# Interface mutations in a minibinder against an IS66 family transposase

The target is an IS66 family transposase from Betaproteobacteria, possibly a single domain of the protein. Its site is a largely nonpolar helical surface bordered by a strand and loops.

Target sequence: MVPLRRRSREFPAHLPREVVEHKPQGCDCPECGGRLRKLGEDASEMLDYVPGYFRVIRHVRPRLSCSRCAKVVQEAAPSRPIARGMAAAGLLAQVVVAKYADHTPLYRQAGIYRRAGIELDRATLASWVRESAALLQPLADAVGRYVREAQKIHTDDT

Starting binder, 65 residues: GNDEQRVSLYEMARSFLPILPTKHVLSIDVDVEITDDGNLRFTFEIDTDDEIVTLDFTFPVEDEQ

This is the structural model for those sequences.
């Protein structure tokens, strides 16, 4: 028996849901070519942010079964920016950009989100910033290298 | 202006954050060019173990209006 302890996050029901279905391509069993039919589905939710509002992304993964050989087929869950984290990429991007580009400290961000009905404590926001900054570091490094090389070319010309 | 630049930064971060945890990134190269409209186009080439991922973004430059 497989434990069904998987815990869904309880996001406010009033937030708009975007449903993303992750199903295998085609209708044929990869093992024997038999027809696949739906057994059920697994769902999980993540909190996302788009400019101006929160939304919930509901990831749905149908479980399919081959009618010929009984093999179960299901697409893997999509990767998350932070492993097992609740925050989708848009929310993480909002927090990081607000902190570093808009100079909005995390305590103020927490207050803003709380007034929008979303309770996110400062420790959670700080963890997201740390993880996101680490993930984005290679991007920042690449831009920095480009800027330094462009400055060298400009200086050499003058 | 600033709002458009902030949206561009947001879109960059949002696009990169799902990719980086799933790939072993060997290098990231960037090139920048000026568009016909006078904005900046960033082209990122992400070299990973099993593929090269290319991402493009247009970063608006503030106009005097």
């Amino acid at each position: 028996m497989v434990p069904l302890r998987r815990r869904s996050r309880e996001f406010p029901a009033h937030l708009p849901r975007e449903v993303v279905e992750h199903k295998p391509q085609g209708c044929d069993c990869p093992e024997c070519g038999g027809r696949l039919r739906k057994l059920g589905e697994d769902a999980s939710e993540m909190l996302d942010y788009v400019p101006g509002y929160f939304r919930v992304i509901r990831h749905v993964r149908p479980r399919l079964s081959c009618s010929r050989c009984a093999k179960v087929v299901q697409e893997a869950a999509p990767s998350r920016p932070i492993a097992r984290g609740m925050a989708a990429a848009g929310l993480l991007a909002q927090v990081v950009v607000a902190k570093y580009a808009d100079h909005t400290p995390l305590y103020r961000q927490a207050g803003i989100y709380r007034r929008a009905g979303i309770e996110l404590d400062r420790a959670t926001l700080a963890s997201w910033v740390r993880e996101s900054a680490a993930l984005l570091q290679p991007l920042a490094d690449a831009v920095g290298r480009y800027v330094r090389e462009a400055q060298k070319i400009h200086t050499d010309d003058t | 202006g600033n709002d458009e630049q902030r949206v561009s930064l947001y879109e960059m971060a949002r696009s990169f954050l799902p990719i980086l945890p799933t790939k072993h990134v060997l290098s990231i190269d960037v090139d920048v060019e000026i568009t016909d409209d006078g904005n900046l186009r960033f082209t990122f080439e992400i070299d990973t173990d099993d593929e090269i991922v290319t991402l493009d973004f247009t970063f608006p430059v503030e106009d005097e209006q």

The binder meets this site with its first helix and first two strands. Each variant is made from the running best, initially the starting design. All structures and binding effects are computed estimates that await experimental confirmation.

## 1. F16Q, D31S, V32T

With F16Q, D31S and V32T in place, predicted binding is much weaker than for the starting design. Originally, helix residue F16 rests on target L139, while strand residues V32 and, marginally, D31 meet target Y146. The variant has no reliable pose, but making two nonpolar contacts more polar is a plausible cost.

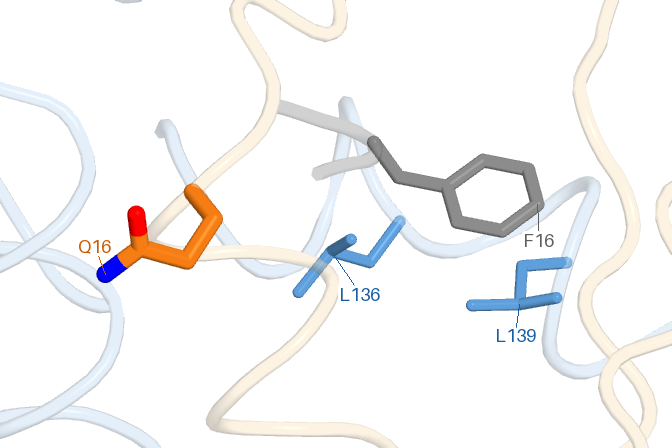
F16Q laid onto the earlier pose near target L136 and L139, with the old side chain gray, the new one orange and target residues blue. The close-ups each come from a single predicted structure, whose polar contacts are dashed; the description keeps to bonds found in a majority of the models.

## 2. Y10W, L20M, F44L

Modeling suggests that, upon Y10W, L20M and F44L, the binder loses much of its affinity. Binder Y10 hydrogen-bonds to the backbone of target Y49, L20 touches target L135, and F44 covers target L139 and V143. Tryptophan lacks tyrosine's hydroxyl and leucine is smaller than phenylalanine, but without a dependable pose the cause stays open.

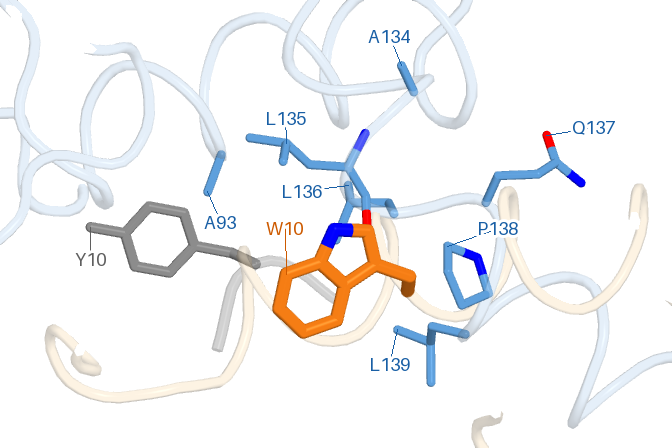
Y10W laid onto the earlier pose, with target A93 and A134 through L139.

## 3. R14K, L20A, F44Y

With R14K, L20A and F44Y, the binder is predicted to hold the target far less firmly. Binder R14 originally lies over target A89 and G90, and lysine keeps its charge. The variant cannot be placed confidently; alanine may fall short of target L135, and tyrosine may bring a hydroxyl into nonpolar surroundings.

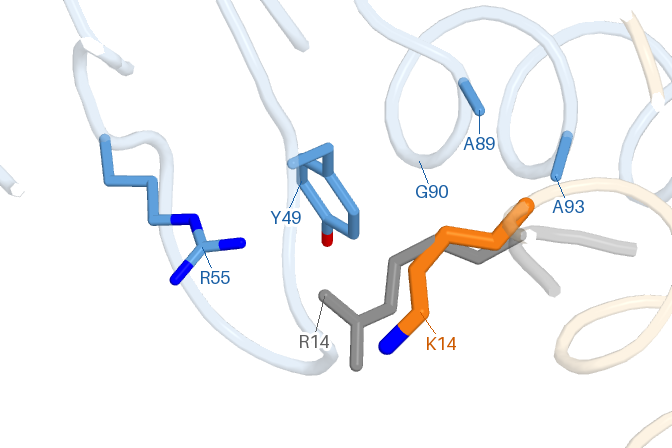
R14K with target Y49, R55, A89, G90 and A93.

## 4. L9M, R14W, V32I

The L9M, R14W, V32I variant is a much weaker predicted binder than the running best. The replaced residues contact target V97, the A89/G90 pair and Y146, respectively. Tryptophan might crowd the closely apposed helices, although no trustworthy pose is available to check this.

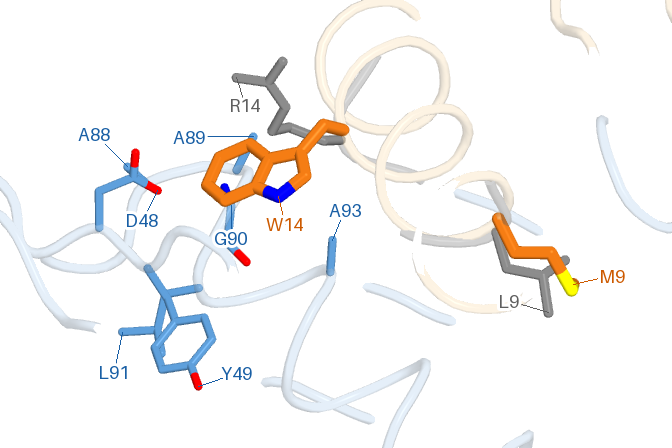
R14W and L9M laid onto the earlier pose, with target Y49, A89, G90 and A93.

## 5. R14A, L17I, V30L

With R14A, L17I and V30L in place, computed binding is weaker, so the starting design remains the running best. Binder A14 only grazes target A89, G90 and A93. Binder I17 trades target S132 and L135 for P81, A89 and A93, and position 30 stays on target Y146. These contacts do not single out a cause.

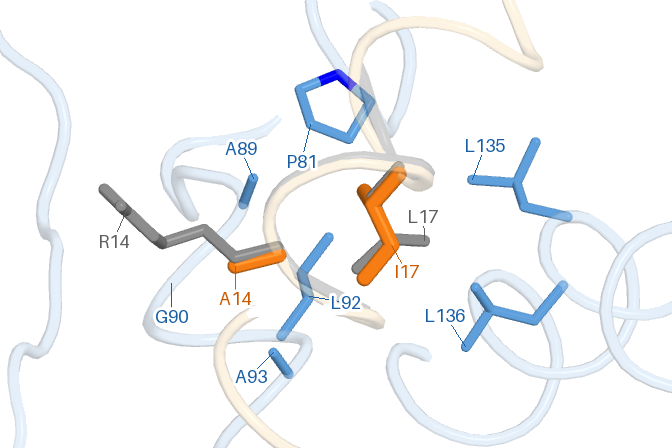
L17I and R14A with target P81, A89, G90, L92, A93 and L136.

## 6. L17I, P21A

Modeling suggests that, upon L17I and P21A, the binder gains substantial affinity. Binder I17 keeps target L92 and L136 and exchanges S132 and L135 for P81 and A89. Binder A21 preserves proline's contacts with target P81 and L135. Isoleucine may fit this nonpolar patch better, and alanine may regularize the helix, but their contributions are not separated. Both mutations are carried forward.

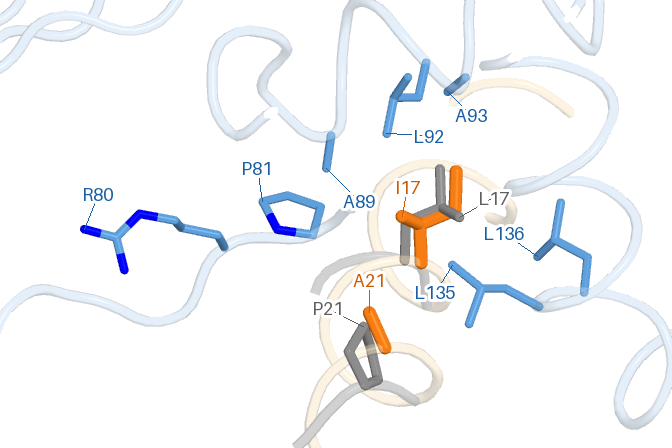
L17I and P21A with target P81, A89, L92, L135 and L136.

## 7. S8Q, M12L, A13L

With S8Q, M12L and A13L, the binder is expected to hold the target more firmly. Binder A13 touches only target A93, whereas L13 also reaches V96 and L136, plausibly filling nonpolar space. Position 8 makes no lasting contact, and position 12 loosens from target L139. Elsewhere, binder Y10 adds a hydrogen bond to the target G90 backbone. All three mutations are kept.

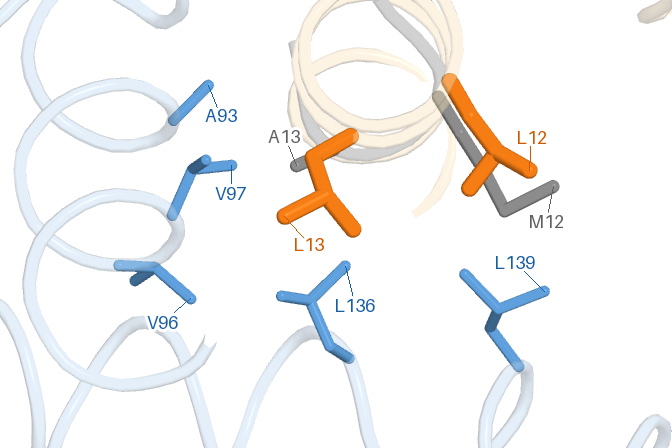
A13L and M12L with target A93, V96, V97, L136 and L139.

## 8. A21L, V32L

The A21L, V32L variant is a weaker predicted binder than the running best. Binder L21 leaves target L135 for S79 and R80 while keeping P81, and binder L32 adds a backbone hydrogen bond to target Y146. However, binder I17 loses target L92 and A93, and Y10 loses its bond to target G90. Bulk against the loop may displace the helix.

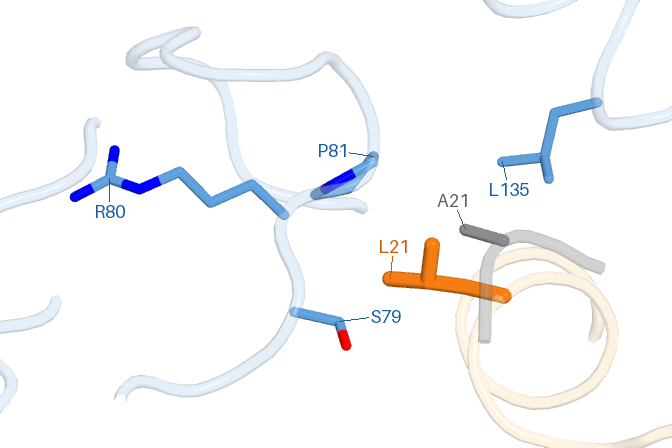
A21L with target S79, R80, P81 and L135.

## 9. Y10H, L13F, F16H

With Y10H, L13F and F16H in place, modeled binding is much weaker. Binder H10 keeps tyrosine's packing partners but loses the hydrogen bond to target Y49. Binder F13 adds target V97, and H16 sets a more polar ring on target L139. The missing bond, crowding at position 13 and poorer nonpolar burial could each contribute.

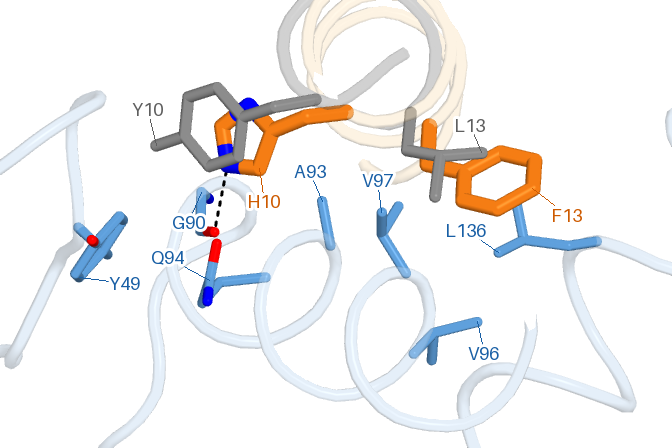
Y10H and L13F with target Y49, G90, A93, V96 and V97.

## 10. N2W, P18Q, V30L

Modeling suggests that, upon N2W, P18Q and V30L, the binder gains affinity. Binder L30 keeps target Y146 and shifts from A142 to V143. Binder W2 has no persistent contact, and Q18 only brushes target A89, where proline sat closely. Better strand packing or removal of a helix proline could explain the gain. All three mutations enter the running best.

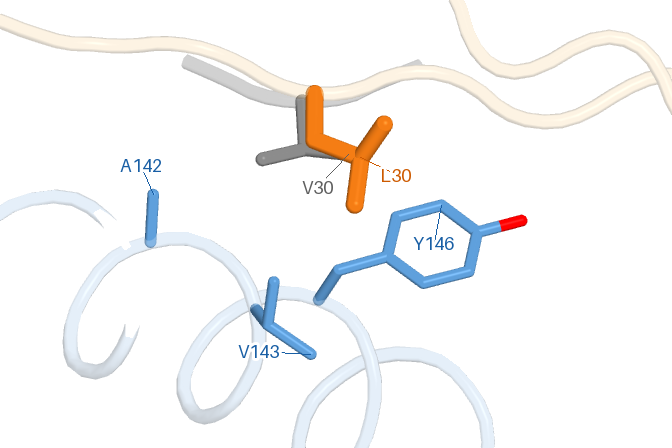
V30L with target A142, V143 and Y146.

## 11. L20M, A21D, F44Y

With L20M, A21D and F44Y, the binder is predicted to hold the target less firmly. Binder D21 gains hydrogen bonds to target S79 and the R80 backbone, and Y44 adds target A142. Yet binder M20 loses target L135 and L136, and I17 loses target A93 and L135. The new polar bonds apparently do not repay the lost nonpolar packing.

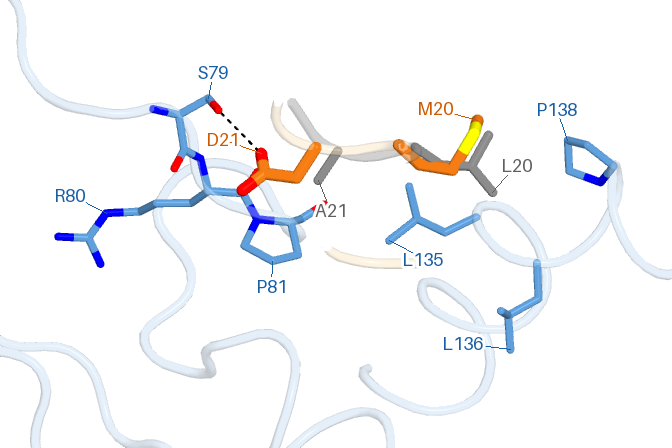
A21D and L20M with target S79, R80, P81, L135, L136 and P138.

## 12. L9N, R14L

The L9N, R14L variant is computed to be a much weaker binder than the running best. Beforehand, binder L9 covers target V97, and R14 lies on target A89 and G90. Polar asparagine is probably a poor partner for valine, but the variant's placement is too uncertain to assign blame.

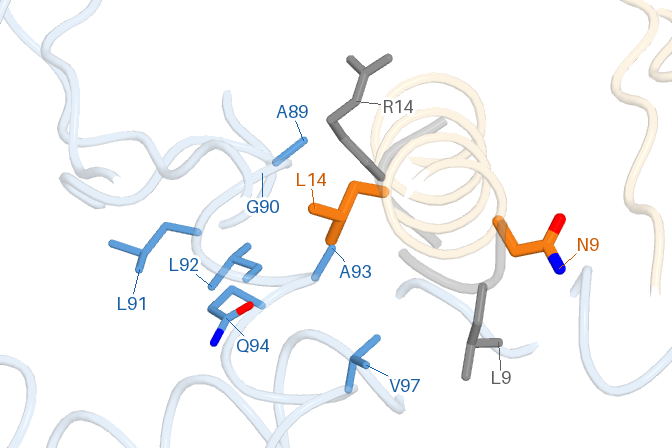
R14L and L9N laid onto the earlier pose, with target A89, G90, A93 and V97.

## 13. F16N, L30Q, D31E

With F16N, L30Q and D31E in place, predicted binding is much weaker. Binder N16 still touches target L139, but offers less nonpolar surface. Binder Q30 leaves target V143 and Y146 to hydrogen-bond with the A142 backbone, E31 makes no stable contact, and I28 loses its backbone bond to target R145. Polar amides seem ill suited to this patch.

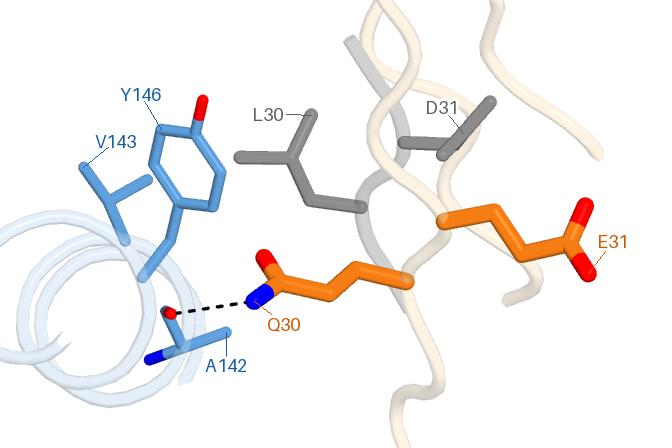
L30Q and D31E with target A142, V143 and Y146.

## 14. R6K, Y10R, D31S

Modeling suggests that, upon R6K, Y10R and D31S, affinity falls sharply. Binder K6 keeps the salt bridge to target D102 but loses Q94 and V97. Binder R10 hydrogen-bonds to target Q94 while giving up Y49, P51 and G90; position 31 remains peripheral. Losing tyrosine's packing and hydrogen bond is a likely contributor.

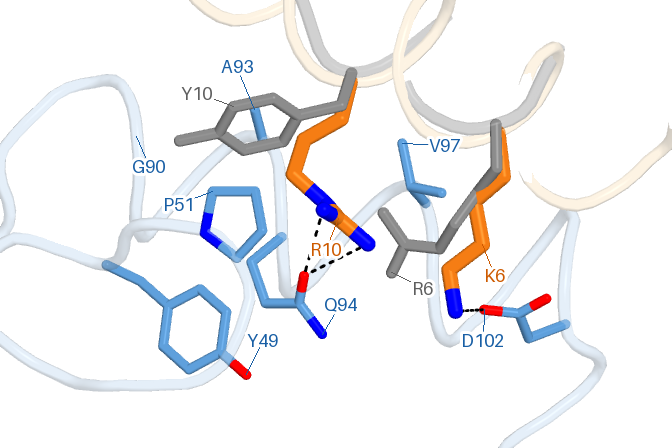
Y10R and R6K with target Y49, P51, G90, Q94, V97 and D102.

## 15. Y10F, F16E, A21R

With Y10F, F16E and A21R, the binder is expected to hold the target far less firmly. No reliable pose emerges. Judging from the earlier contacts, F10 lacks the hydroxyl to bond with target Y49, E16 would put a charge against target L139, and R21 could crowd target P81.

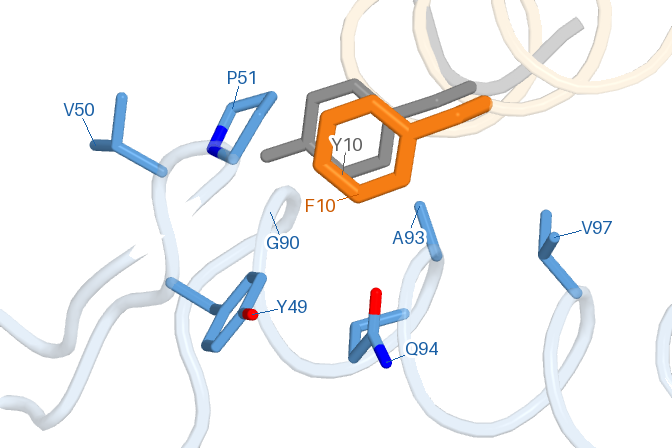
Y10F with target Y49, P51, G90, A93 and Q94.

## 16. Q5N, R14A

The Q5N, R14A variant is about the same as the running best in predicted binding, and is not adopted. Position 5 has no sustained contact either way. Binder A14 only skims target A89 and G90, where arginine packed, suggesting that the long side chain contributes little in this background.

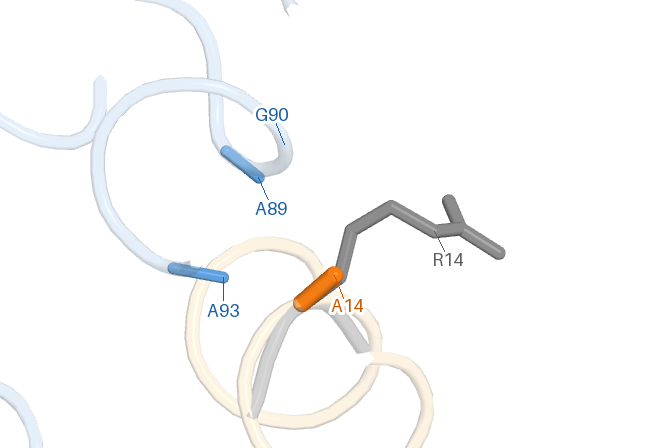
R14A with target A89, G90 and A93.

## The final design and what the target favors

The overall best is variant 10, which carries N2W, S8Q, M12L, A13L, L17I, P18Q, P21A and V30L. Its interface is confidently modeled, and its predicted binding is much stronger than that of the starting design.

Final sequence: GWDEQRVQLYELLRSFIQILATKHVLSIDLDVEITDDGNLRFTFEIDTDDEIVTLDFTFPVEDEQ

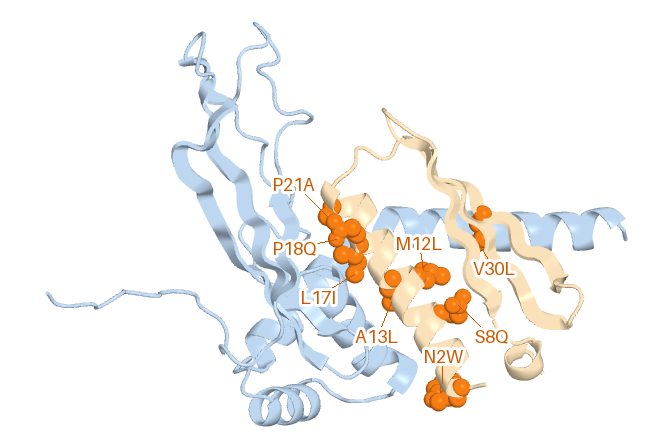
The final complex, with the target pale blue, the binder pale orange and side chains that differ from the start as orange spheres.

Because every variant combines mutations, preferences at single positions are inferences. Context also matters: R14A, L17I and V30L weaken predicted binding together, yet each appears in a neutral or improved variant.

The predictions favor a continuous nonpolar helix face: L9 on target V97, L13 on target V96, F16 on target L139, I17 among target P81, A89, L92 and L136, and L20 on target L135, L136 and P138. Two polar anchors complete it, with Y10 bonding to the target Y49 backbone and R6 pairing with target D102. Small alanine suits position 21, beside the target loop. On the strands, the favored residues are hydrophobic I28, L30, V32 and F44, which cover the target helix from P138 to Y146.

The predictions disfavor combinations that replace Y10, L20 or F44, put polar side chains at 9, 16 or 30, place large hydrophobic residues at 14, or enlarge A21. They favor preserving nonpolar packing over adding hydrogen bonds at its expense.